# Review of an antibody Fv against a Nocardia TOBE domain-containing protein

The target is a TOBE domain-containing protein from Nocardia, or possibly one domain of it.

Target sequence: MLVTLLTDMPTGKSGMVRSHGGEWPAVWVGTSPGVGGVQYDVEIEVDDEHSKIEVCGSNSPREGIYLKDEGLKVCGTVNTVYEDGIIALDLKPGNLLLEIQSQSSEMHVGQVVCVSPSVISIFPTGI

Starting Fv: VH: EVQLVQSGAEVKKPGASVKVSCKASGYNFLYLEFHWVRQAPGQGLEWIGYILPLDDNTTYRRKFQGRVTMTADTSTSTVYMELSSLRSEDTAVYYCARGSYSDDGFHTLEYWGQGTLVTVSS VL: DVQVTQSPSSLSASVGDRVTITCRSSQSLSDEDGDNPFSWYLHKPGKAPQLLIYEASYRASGVPDRFSGSGSGTDFTLTISSLQPEDFATYYCQQRKLLKETFGQGTKVEIK

Here is the predicted structure of the unmutated complex.
């Protein structure tokens, strides 16, 4: 997915970024420092250990990464459900893999689900 | 509800330093930036800089570079601005403000502290 | 650095008047999405600044319908359709670039 860095972001440091749907904090995991004002194609990762997957209600935001007063929210449409307890979310744009831990509810392809991570990491792609 | 409560008025001599605090209540202290803005008597609003408490990411207006330091204490949800080598022209009301995002994801400075009067006089 | 020039610096008006304040930025900061990171504030002595308009044209929560904003690129306008007694204040425009904020010099609206 395409993001513009709003701050300079040394490797391993956080800052603010902007994607098509909004602005949000991220940790830069590039081998070179990220430059404020520059656009990058990135892949994203969230911290699974603190995230619970929630099925979004009718008033929930659509797919995307959101910074709300309550914190970060990442919402995506379930694209694939793997047997090893992993799901793939389509964030429109962007993709996210999540590990389902101790989940009592079944996940279905086509559902919109949300997580509330404490950290989003971004990995610049070589493309 | 977000509220920003600033420290009380201060009187300083030229060459001294001042440290103003801004305590945030409500949500999301780490992920939203705090700005400092001042108004000298008879003057307009002047942006000083911001701090993002997540990793203490700071940027200062060039005019203040080398004289201003912003810090955050996550355990108390408090940001600080320290201005050193004070001059009479630094007499102003100093405001903290916090960034916020609309439902559509647009950035605003919606939340402001009550202001802190700093007087620099001989 | 972005520079923002606000005009007029002051004006006198009566209750019920239509008031127009303009700002011009030295740089267009509209992005590929058409966003205009441009805001208007009301400021009264002894009080904190109050956000009126963000993203050039969106009213902040609780702001009356008589306040409207317009513009894009470098030229932006705040309009008060019918001035009320509580609207006598100083108004500031503000532009954002990469988390940096630049204020106009202010427009003082005084009672005639």
């Amino acid at each position: 997915m395409l993001v513009t860095l709003l701050t300079d972001m040394p490797t391993g440091k956080s800052g603010m970024v902007r994607s098509h749907g909004g602005e949000w904090p991220a940790v830069w995991v590039g081998t070179s420092p990220g430059v404020g004002g520059v656009q990058y194609d990135v892949e994203i990762e969230v911290d699974d250990e603190h995230s619970k997957i929630e099925v979004c209600g009718s008033n929930s935001p659509r797919e995307g990464i959101y910074l709300k007063d309550e914190g970060l929210k990442v919402c995506g449409t379930v694209n694939t459900v793997y047997e090893d307890g992993i799901i793939a979310l389509d964030l429109k744009p962007g993709n996210l893999l999540l590990e389902i831990q101790s989940q009592s509810s079944e996940m279905h392809v086509g559902q919109v689900v949300c997580v509330s991570p404490s950290v989003i990491s971004i990995f610049p792609t070589g493309i | 509800e977000v509220q920003l409560v600033q420290s009380g008025a201060e009187v300083k001599k030229p060459g001294a330093s001042v440290k103003v605090s801004c305590k945030a209540s409500g949500y999301n202290f780490l992920y939203l930036e705090f700005h400092w803005v001042r108004q000298a008597p008879g003057q307009g609003l002047e942006w000083i800089g911001y701090i993002l408490p997540l990793d203490d990411n700071t940027t200062y207006r060039r005019k203040f570079q080398g004289r201003v330091t912003m810090t955050a204490d996550t355990s108390t949800s408090t940001v600080y601005m320290e201005l050193s080598s004070l001059r009479s022209e630094d007499t102003a009301v100093y405001y903290c403000a916090r960034g916020s995002y609309s439902d559509d994801g647009f950035h605003t400075l919606e939340y402001w502290g009550q202001g802190t009067l700093v007087t620099v006089s001989s | 650095d972005v520079q923002v020039t606000q005009s007029p610096s002051s004006l006198s008006a009566s209750v019920g008047d239509r008031v127009t304040i303009t700002c011009r930025s030295s740089q267009s900061l509209s992005d590929e999405d058409g966003d205009n990171p441009f805001s208007w504030y009301l400021h009264k002595p002894g009080k904190a600044p109050q956000l009126l308009i963000y993203e050039a044209s969106y009213r902040a929560s609780g702001v009356p319908d008589r306040f409207s904003g317009s513009g894009s690129g470098t030229d932006f306008t705040l309009t008060i359709s019918s001035l009320q007694p509580e609207d006598f204040a100083t108004y500031y425009c503000q532009q954002r670039k990469l988390l940096k904020e630049t204020f106009g010099q202010g427009t003082k609206v005084e009672i005639k």

The site spans strands and loops, including the target's Ser14 to Arg18, Glu23 to Pro25, Leu67 to Leu72 and Ser118. Binder residues are marked heavy or light, and numbering is sequential along each chain. All structures and outcomes here are computed predictions, untested by experiment.

## Heavy Asp55 to Ile and Ser100 to Asp

As a result of these mutations, predicted affinity decreases from the starting design. Heavy Asp55 hydrogen-bonds to target Ser14, whereas Ile only rests against target Ser14, Gly15, Met16 and Pro25. Heavy Asp100 puts a negative charge near target Asp69, and the binder shifts. Either lost bonding or repulsion could be responsible.

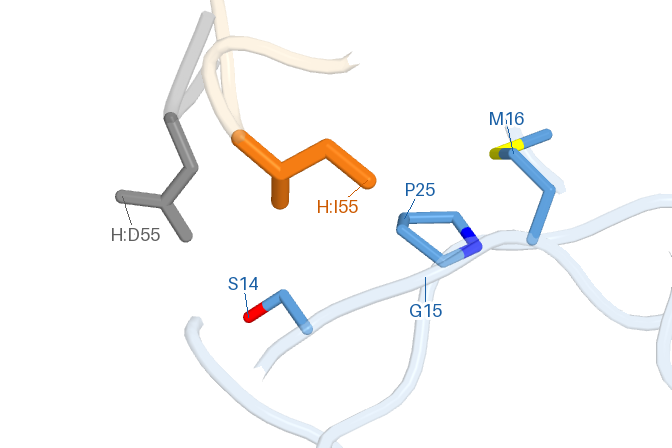
Heavy Asp55 to Ile near target Ser14, Met16 and Pro25, with the old binder laid onto the new pose (old side chain gray, new orange, target blue). Only one of the repeated predictions is pictured each time, with dashes for its possible hydrogen bonds; the text follows the consensus of the predictions, so the two can differ.

## Heavy Asn57 to Glu and Tyr101 to Gln

This mutant looks like a step backward in the prediction. Heavy Gln101 replaces ring contact with target Glu23 by hydrogen bonds to the backbone of target Glu23 and Leu67. Heavy Glu57, however, loses the asparagine's bond to the target Ser14 backbone.

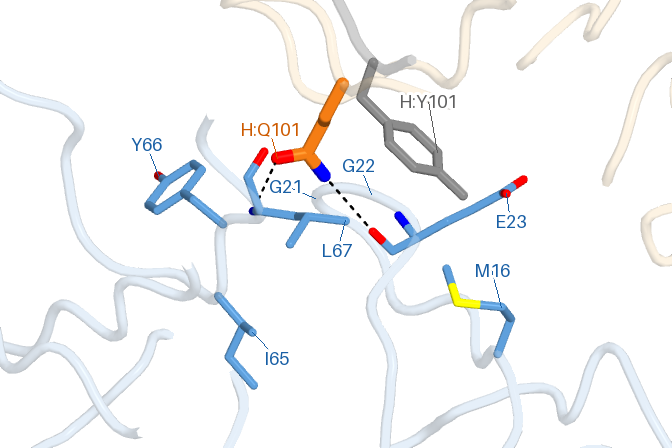
Heavy Tyr101 to Gln near target Met16, Glu23 and Leu67.

## Heavy Tyr31 to Phe and light Leu99 to Pro

With these mutations in the binder, predicted affinity falls sharply. Heavy Tyr31 sits among target Pro25, Leu67 and Leu72 and bonds to the target Ser118 backbone through a hydroxyl that Phe lacks. Light Leu99 covers target Thr7 and Met16, and proline may distort its loop. The mutant cannot be placed reliably, so its contacts are unknown.

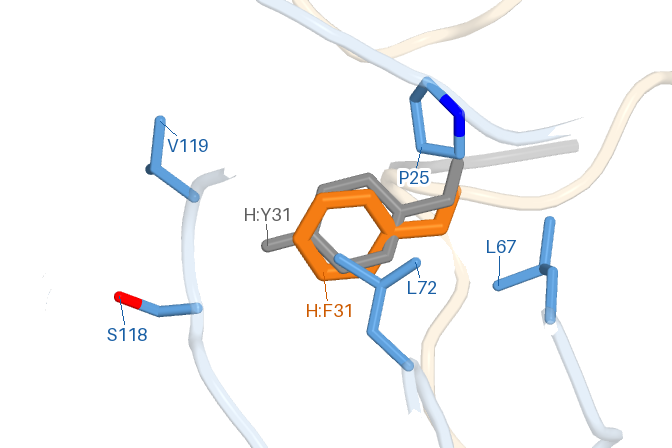
Heavy Tyr31 to Phe with target Pro25, Leu67, Leu72 and Ser118.

## Heavy Tyr31 to Asp and Asp55 to Leu

Taken together, these mutations appear to disfavor modelled binding. Heavy Asp31, short and charged, makes no lasting contact with the largely nonpolar patch that held tyrosine. Heavy Leu55 trades hydrogen bonds to target Ser14 for packing, as Ile does, and the binder again moves.

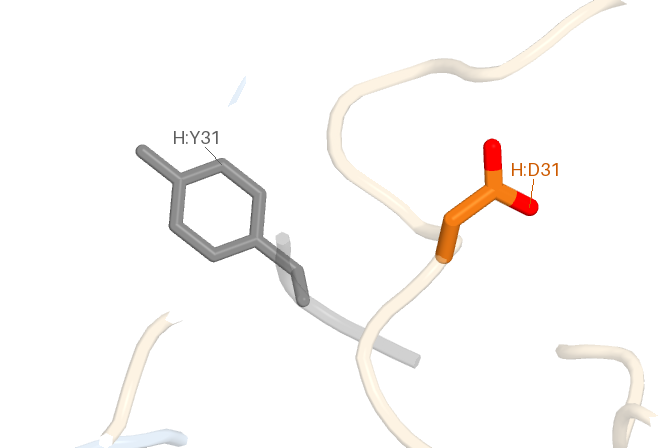
Heavy Tyr31 to Asp, with the old binder laid onto the new pose.

## Heavy Arg98 to Lys, light Leu98 to Tyr and light Leu99 to His

Relative to the current lead, still the starting design, these mutations make the predicted interaction much weaker. No reliable pose emerges. In the lead, light Leu98 touches target Gly36 and light Leu99 touches target Thr7 and Met16, where larger, more polar rings may fit poorly. Heavy Arg98 has no stable target contact but could support its loop.

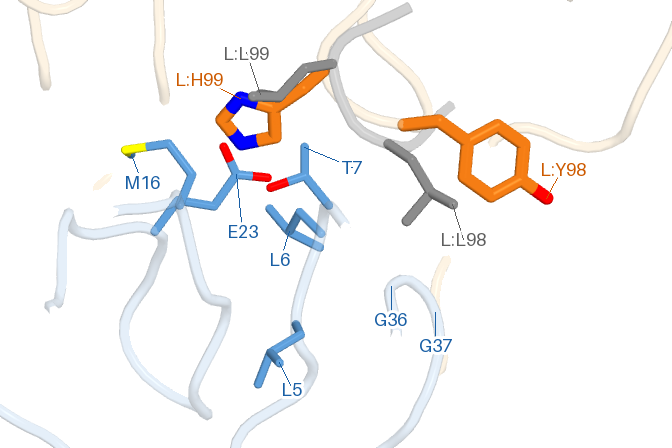
Light Leu98 to Tyr and Leu99 to His with target Thr7, Met16 and Gly36.

## Heavy Leu52 to Phe and Ser102 to Asp

The effect of this pair on predicted binding is positive, and the mutant becomes the current lead. Heavy Leu52 only grazes target Gly15, while Phe spreads across target Thr7, Gly15 and Met16. Light Leu99 gives up target Met16, and heavy Asn57 gains target Lys13. Heavy position 102 remains out of contact, so the broader ring is the likelier cause, though it is not tested alone.

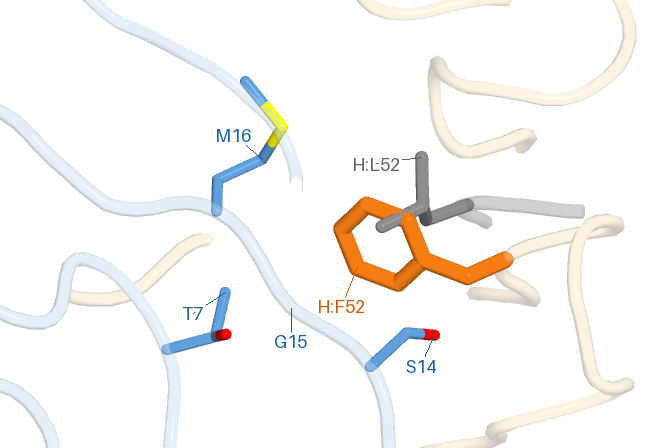
Heavy Leu52 to Phe near target Thr7, Ser14, Gly15 and Met16.

## Heavy Leu54 to Tyr, Asp55 to Ile and Gly105 to Phe

As a result of these mutations, computed affinity decreases greatly. Heavy Tyr54 reaches target Pro25 and bonds to the target Ser118 backbone, where leucine makes only glancing contact. But heavy Ile55 loses the bonds to target Ser14, heavy Phe105 loses glycine's backbone bond to target Arg18, and the pose changes.

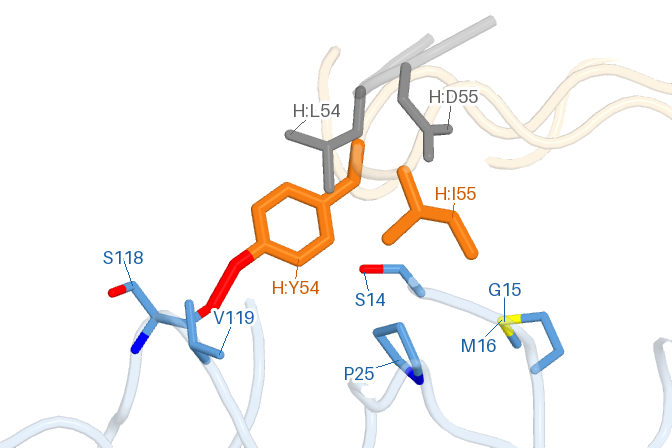
Heavy Leu54 to Tyr and Asp55 to Ile near target Ser14, Pro25 and Ser118, with the old binder laid onto the new pose.

## Heavy Leu32 to Val, Tyr50 to His and Tyr101 to Leu

This mutant looks like an improvement in predicted binding and becomes the current lead. Heavy Leu101 keeps target Met16 and Glu23 and exchanges target Leu6 for Leu67, from which the shorter heavy Val32 retreats. Heavy His50 settles more firmly against target Thr7.

New hydrogen bonds join heavy Tyr27 to target Asp69, heavy Asn57 to the target Asp8 backbone, and the backbones of heavy Gly105 and target Glu23. Light Lys100 loses a salt bridge to target Asp8. The smaller side chains may together let the loops seat better.

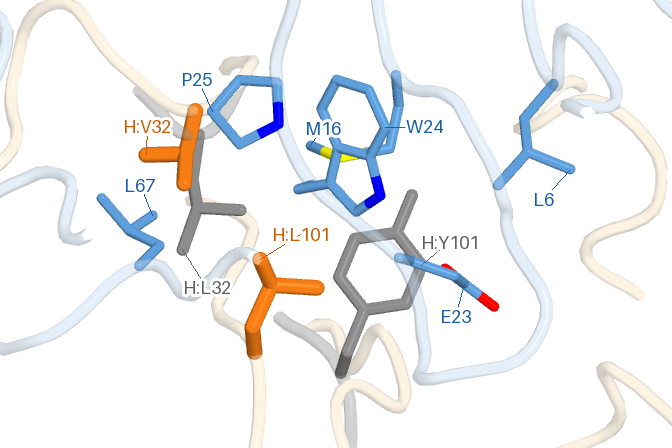
Heavy Tyr101 to Leu and Leu32 to Val near target Met16, Glu23 and Leu67.

## Heavy Phe106 to Gln and light Asp33 to Glu

With this pair in the binder, predicted affinity rises, and both mutations carry forward. Neither new side chain holds the target, and light Asp33 only brushes target Ser19 and His20 beforehand. Light Glu32 even loses its bonds to target Thr4 and Arg18, while light Arg96 approaches that like-charged arginine. The contacts do not explain the gain.

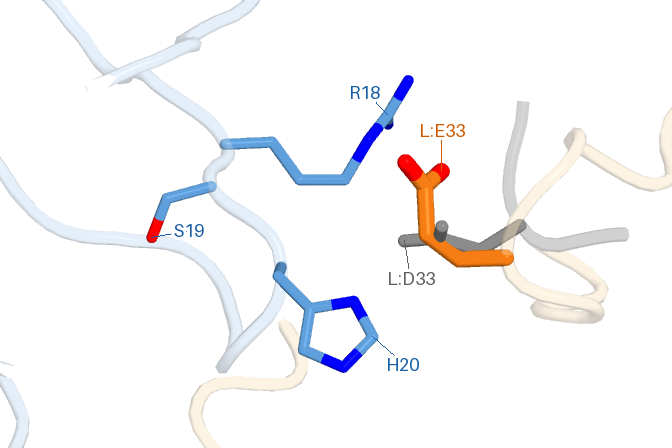
Light Asp33 to Glu near target Arg18, Ser19 and His20.

## Heavy Asn28 to Leu and light Leu98 to Val

Taken as a pair, these mutations appear to disfavor predicted binding. Heavy Leu28 lies against target Leu67 and Asp69 but cannot reproduce the amide's bond to the target Lys68 backbone. The shorter light Val98 keeps target Gly37 and exchanges target Leu6 for Gly36. Either loss may matter.

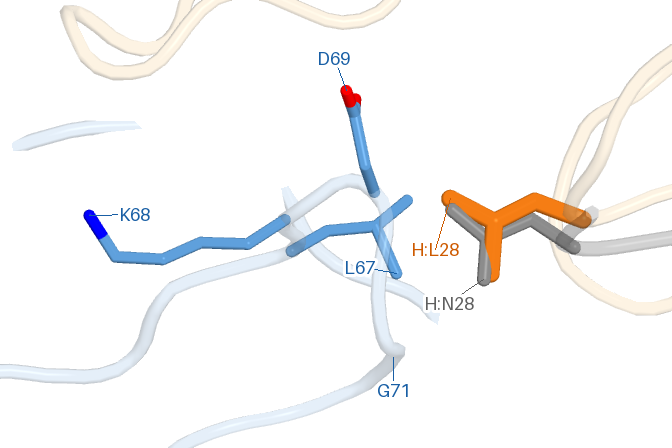
Heavy Asn28 to Leu near target Leu67, Lys68 and Asp69.

## Heavy Glu33 to Ile, heavy Gly105 to Phe and light Arg96 to Ser

Relative to the current lead, these mutations make the modelled interaction far weaker. Target Glu23 loses both its backbone bond with heavy Gly105 and its salt bridge with light Arg96. That probably outweighs heavy Ile33's closer contact with target Met16 and the removal of a positive charge near target Arg18.

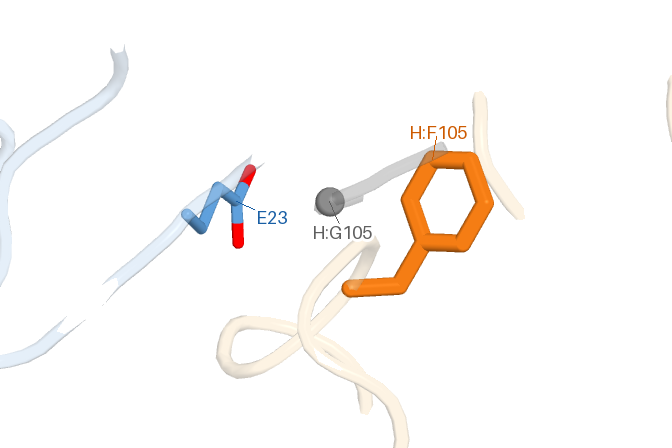
Heavy Gly105 to Phe near target Glu23, with the old binder laid onto the new pose.

## Heavy Asn57 to Trp, heavy Leu101 to His and light Leu98 to Val

The effect of this set on predicted binding is negative. Heavy Trp57 keeps the bond to target Asp8 and reaches target Pro10, but drops the bond to target Ser14. The more polar heavy His101 leaves target Met16, Glu23 and Leu67, and light Val98 only skims target Gly37.

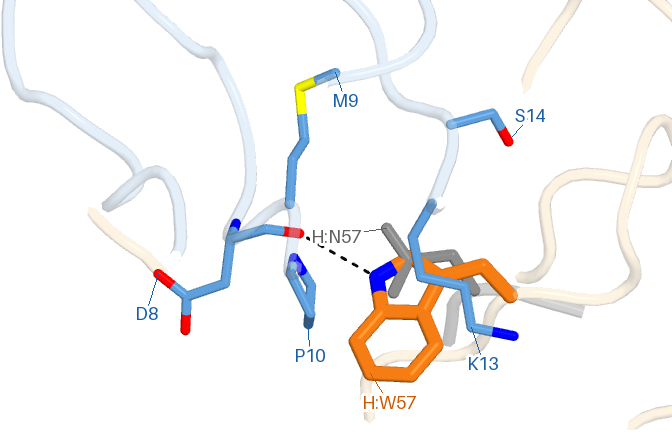
Heavy Asn57 to Trp near target Asp8, Pro10, Lys13 and Ser14.

## Heavy Asp104 to Ser and Gly105 to Thr

As a result of these mutations, expected affinity decreases steeply. Heavy Asp104 has only faint contact with target Gly21 and Gly22 to lose, but heavy Thr105 forfeits the backbone bond to target Glu23. Heavy Leu101 also leaves target Met16. Glycine's small size or flexibility may be what lets this loop approach.

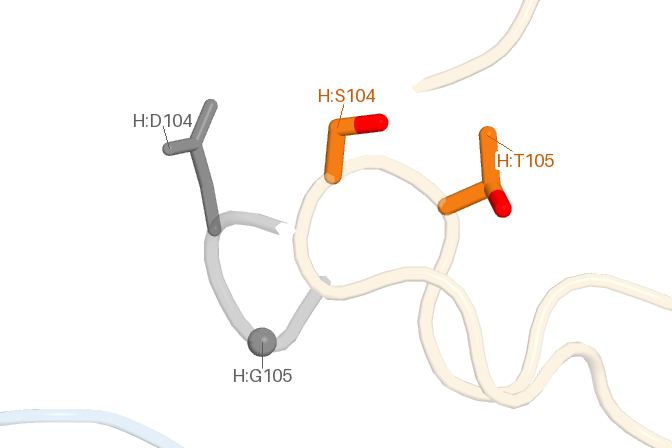
Heavy Asp104 to Ser and Gly105 to Thr, with the old binder laid onto the new pose.

## Heavy Tyr31 to Phe and Phe52 to Leu

This mutant looks like a large step backward in the prediction, with no dependable pose. It removes the heavy Tyr31 hydroxyl that bonds to target Ser118 and the heavy Phe52 ring that covers target Thr7 and Ser14 to Met16. Their shares of the loss cannot be separated.

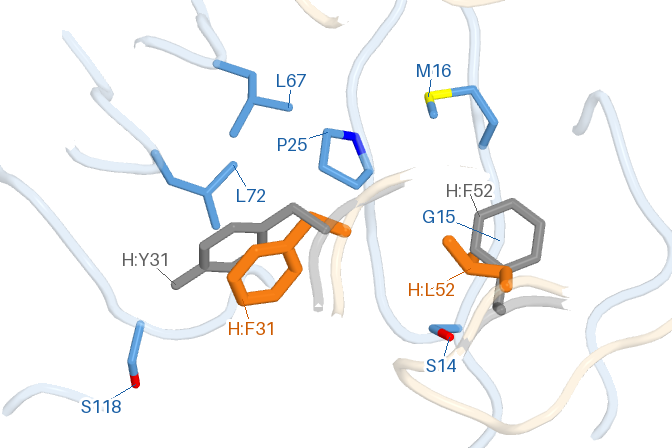
Heavy Tyr31 to Phe and Phe52 to Leu near target Met16, Leu67 and Ser118, with the mutant laid onto the earlier pose.

## Heavy Asp55 to Val, Asp104 to Gly and His107 to Phe

With these mutations in the binder, predicted affinity falls sharply. Heavy Val55 touches target Ser14, Met16 and Pro25 but loses the hydrogen bonds to target Lys13 and Ser14. Heavy Gly104 and Phe107 lose marginal contacts along target Gly21 to Glu23. The binder shifts, bringing heavy Glu33 near the like-charged target Glu23.

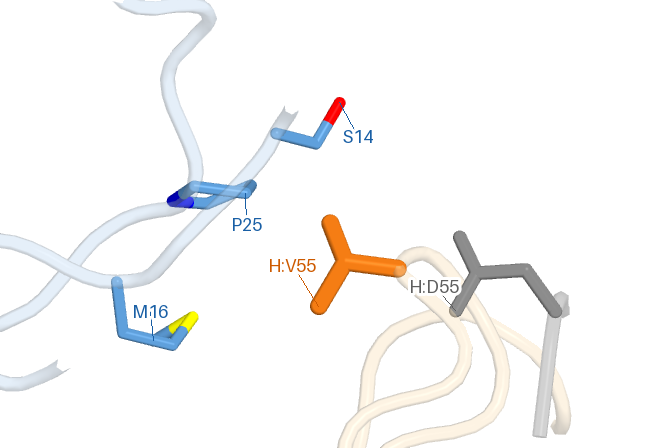
Heavy Asp55 to Val near target Ser14, Met16 and Pro25, with the old binder laid onto the new pose.

## The resulting design and what the target favors

The best design is predicted to bind far better than the start and has a confidently modelled interface. It carries heavy Leu32 to Val, Tyr50 to His, Leu52 to Phe, Tyr101 to Leu, Ser102 to Asp and Phe106 to Gln, plus light Asp33 to Glu.

Final Fv: VH: EVQLVQSGAEVKKPGASVKVSCKASGYNFLYVEFHWVRQAPGQGLEWIGHIFPLDDNTTYRRKFQGRVTMTADTSTSTVYMELSSLRSEDTAVYYCARGSLDDDGQHTLEYWGQGTLVTVSS VL: DVQVTQSPSSLSASVGDRVTITCRSSQSLSDEEGDNPFSWYLHKPGKAPQLLIYEASYRASGVPDRFSGSGSGTDFTLTISSLQPEDFATYYCQQRKLLKETFGQGTKVEIK

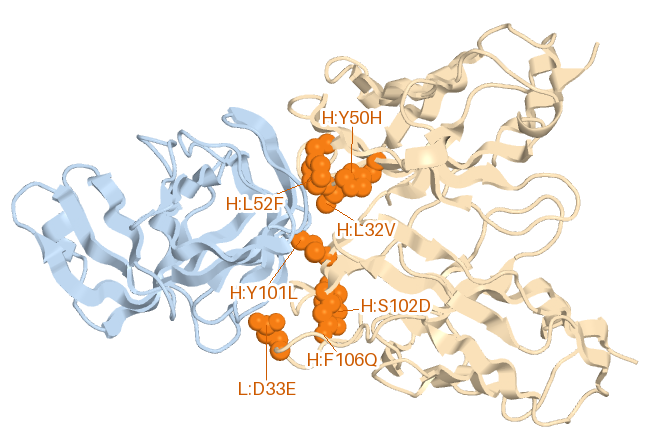
The final complex, with the target pale blue, the binder pale orange and side chains changed from the start as orange spheres.

Every mutant combines mutations, so preferences at single positions are inferences. For packing, the predictions favor an aromatic heavy Phe52 over target Gly15 and Met16, an aliphatic heavy Leu101 between target Met16 and Leu67, and heavy Tyr31 against target Leu67 and Leu72, with its hydroxyl reaching target Ser118. Light Leu98 and Leu99 extend this nonpolar cover to target Leu6, Thr7 and Gly37.

They also favor short polar side chains that bond to the target's backbone: heavy Asp55 and Asn57 at target Ser14, and heavy Asn28 at target Lys68. Heavy Gly105 and light Arg96 hold target Glu23, heavy Tyr27 bonds to target Asp69, and light Asp31 pairs with target Arg18.

The predictions argue against hydrophobic residues at heavy 55, anything larger than glycine at heavy 105, replacing heavy Tyr31, and adding negative charge near target Asp69. On this surface, they consistently favor keeping these hydrogen bonds over trading them for extra packing.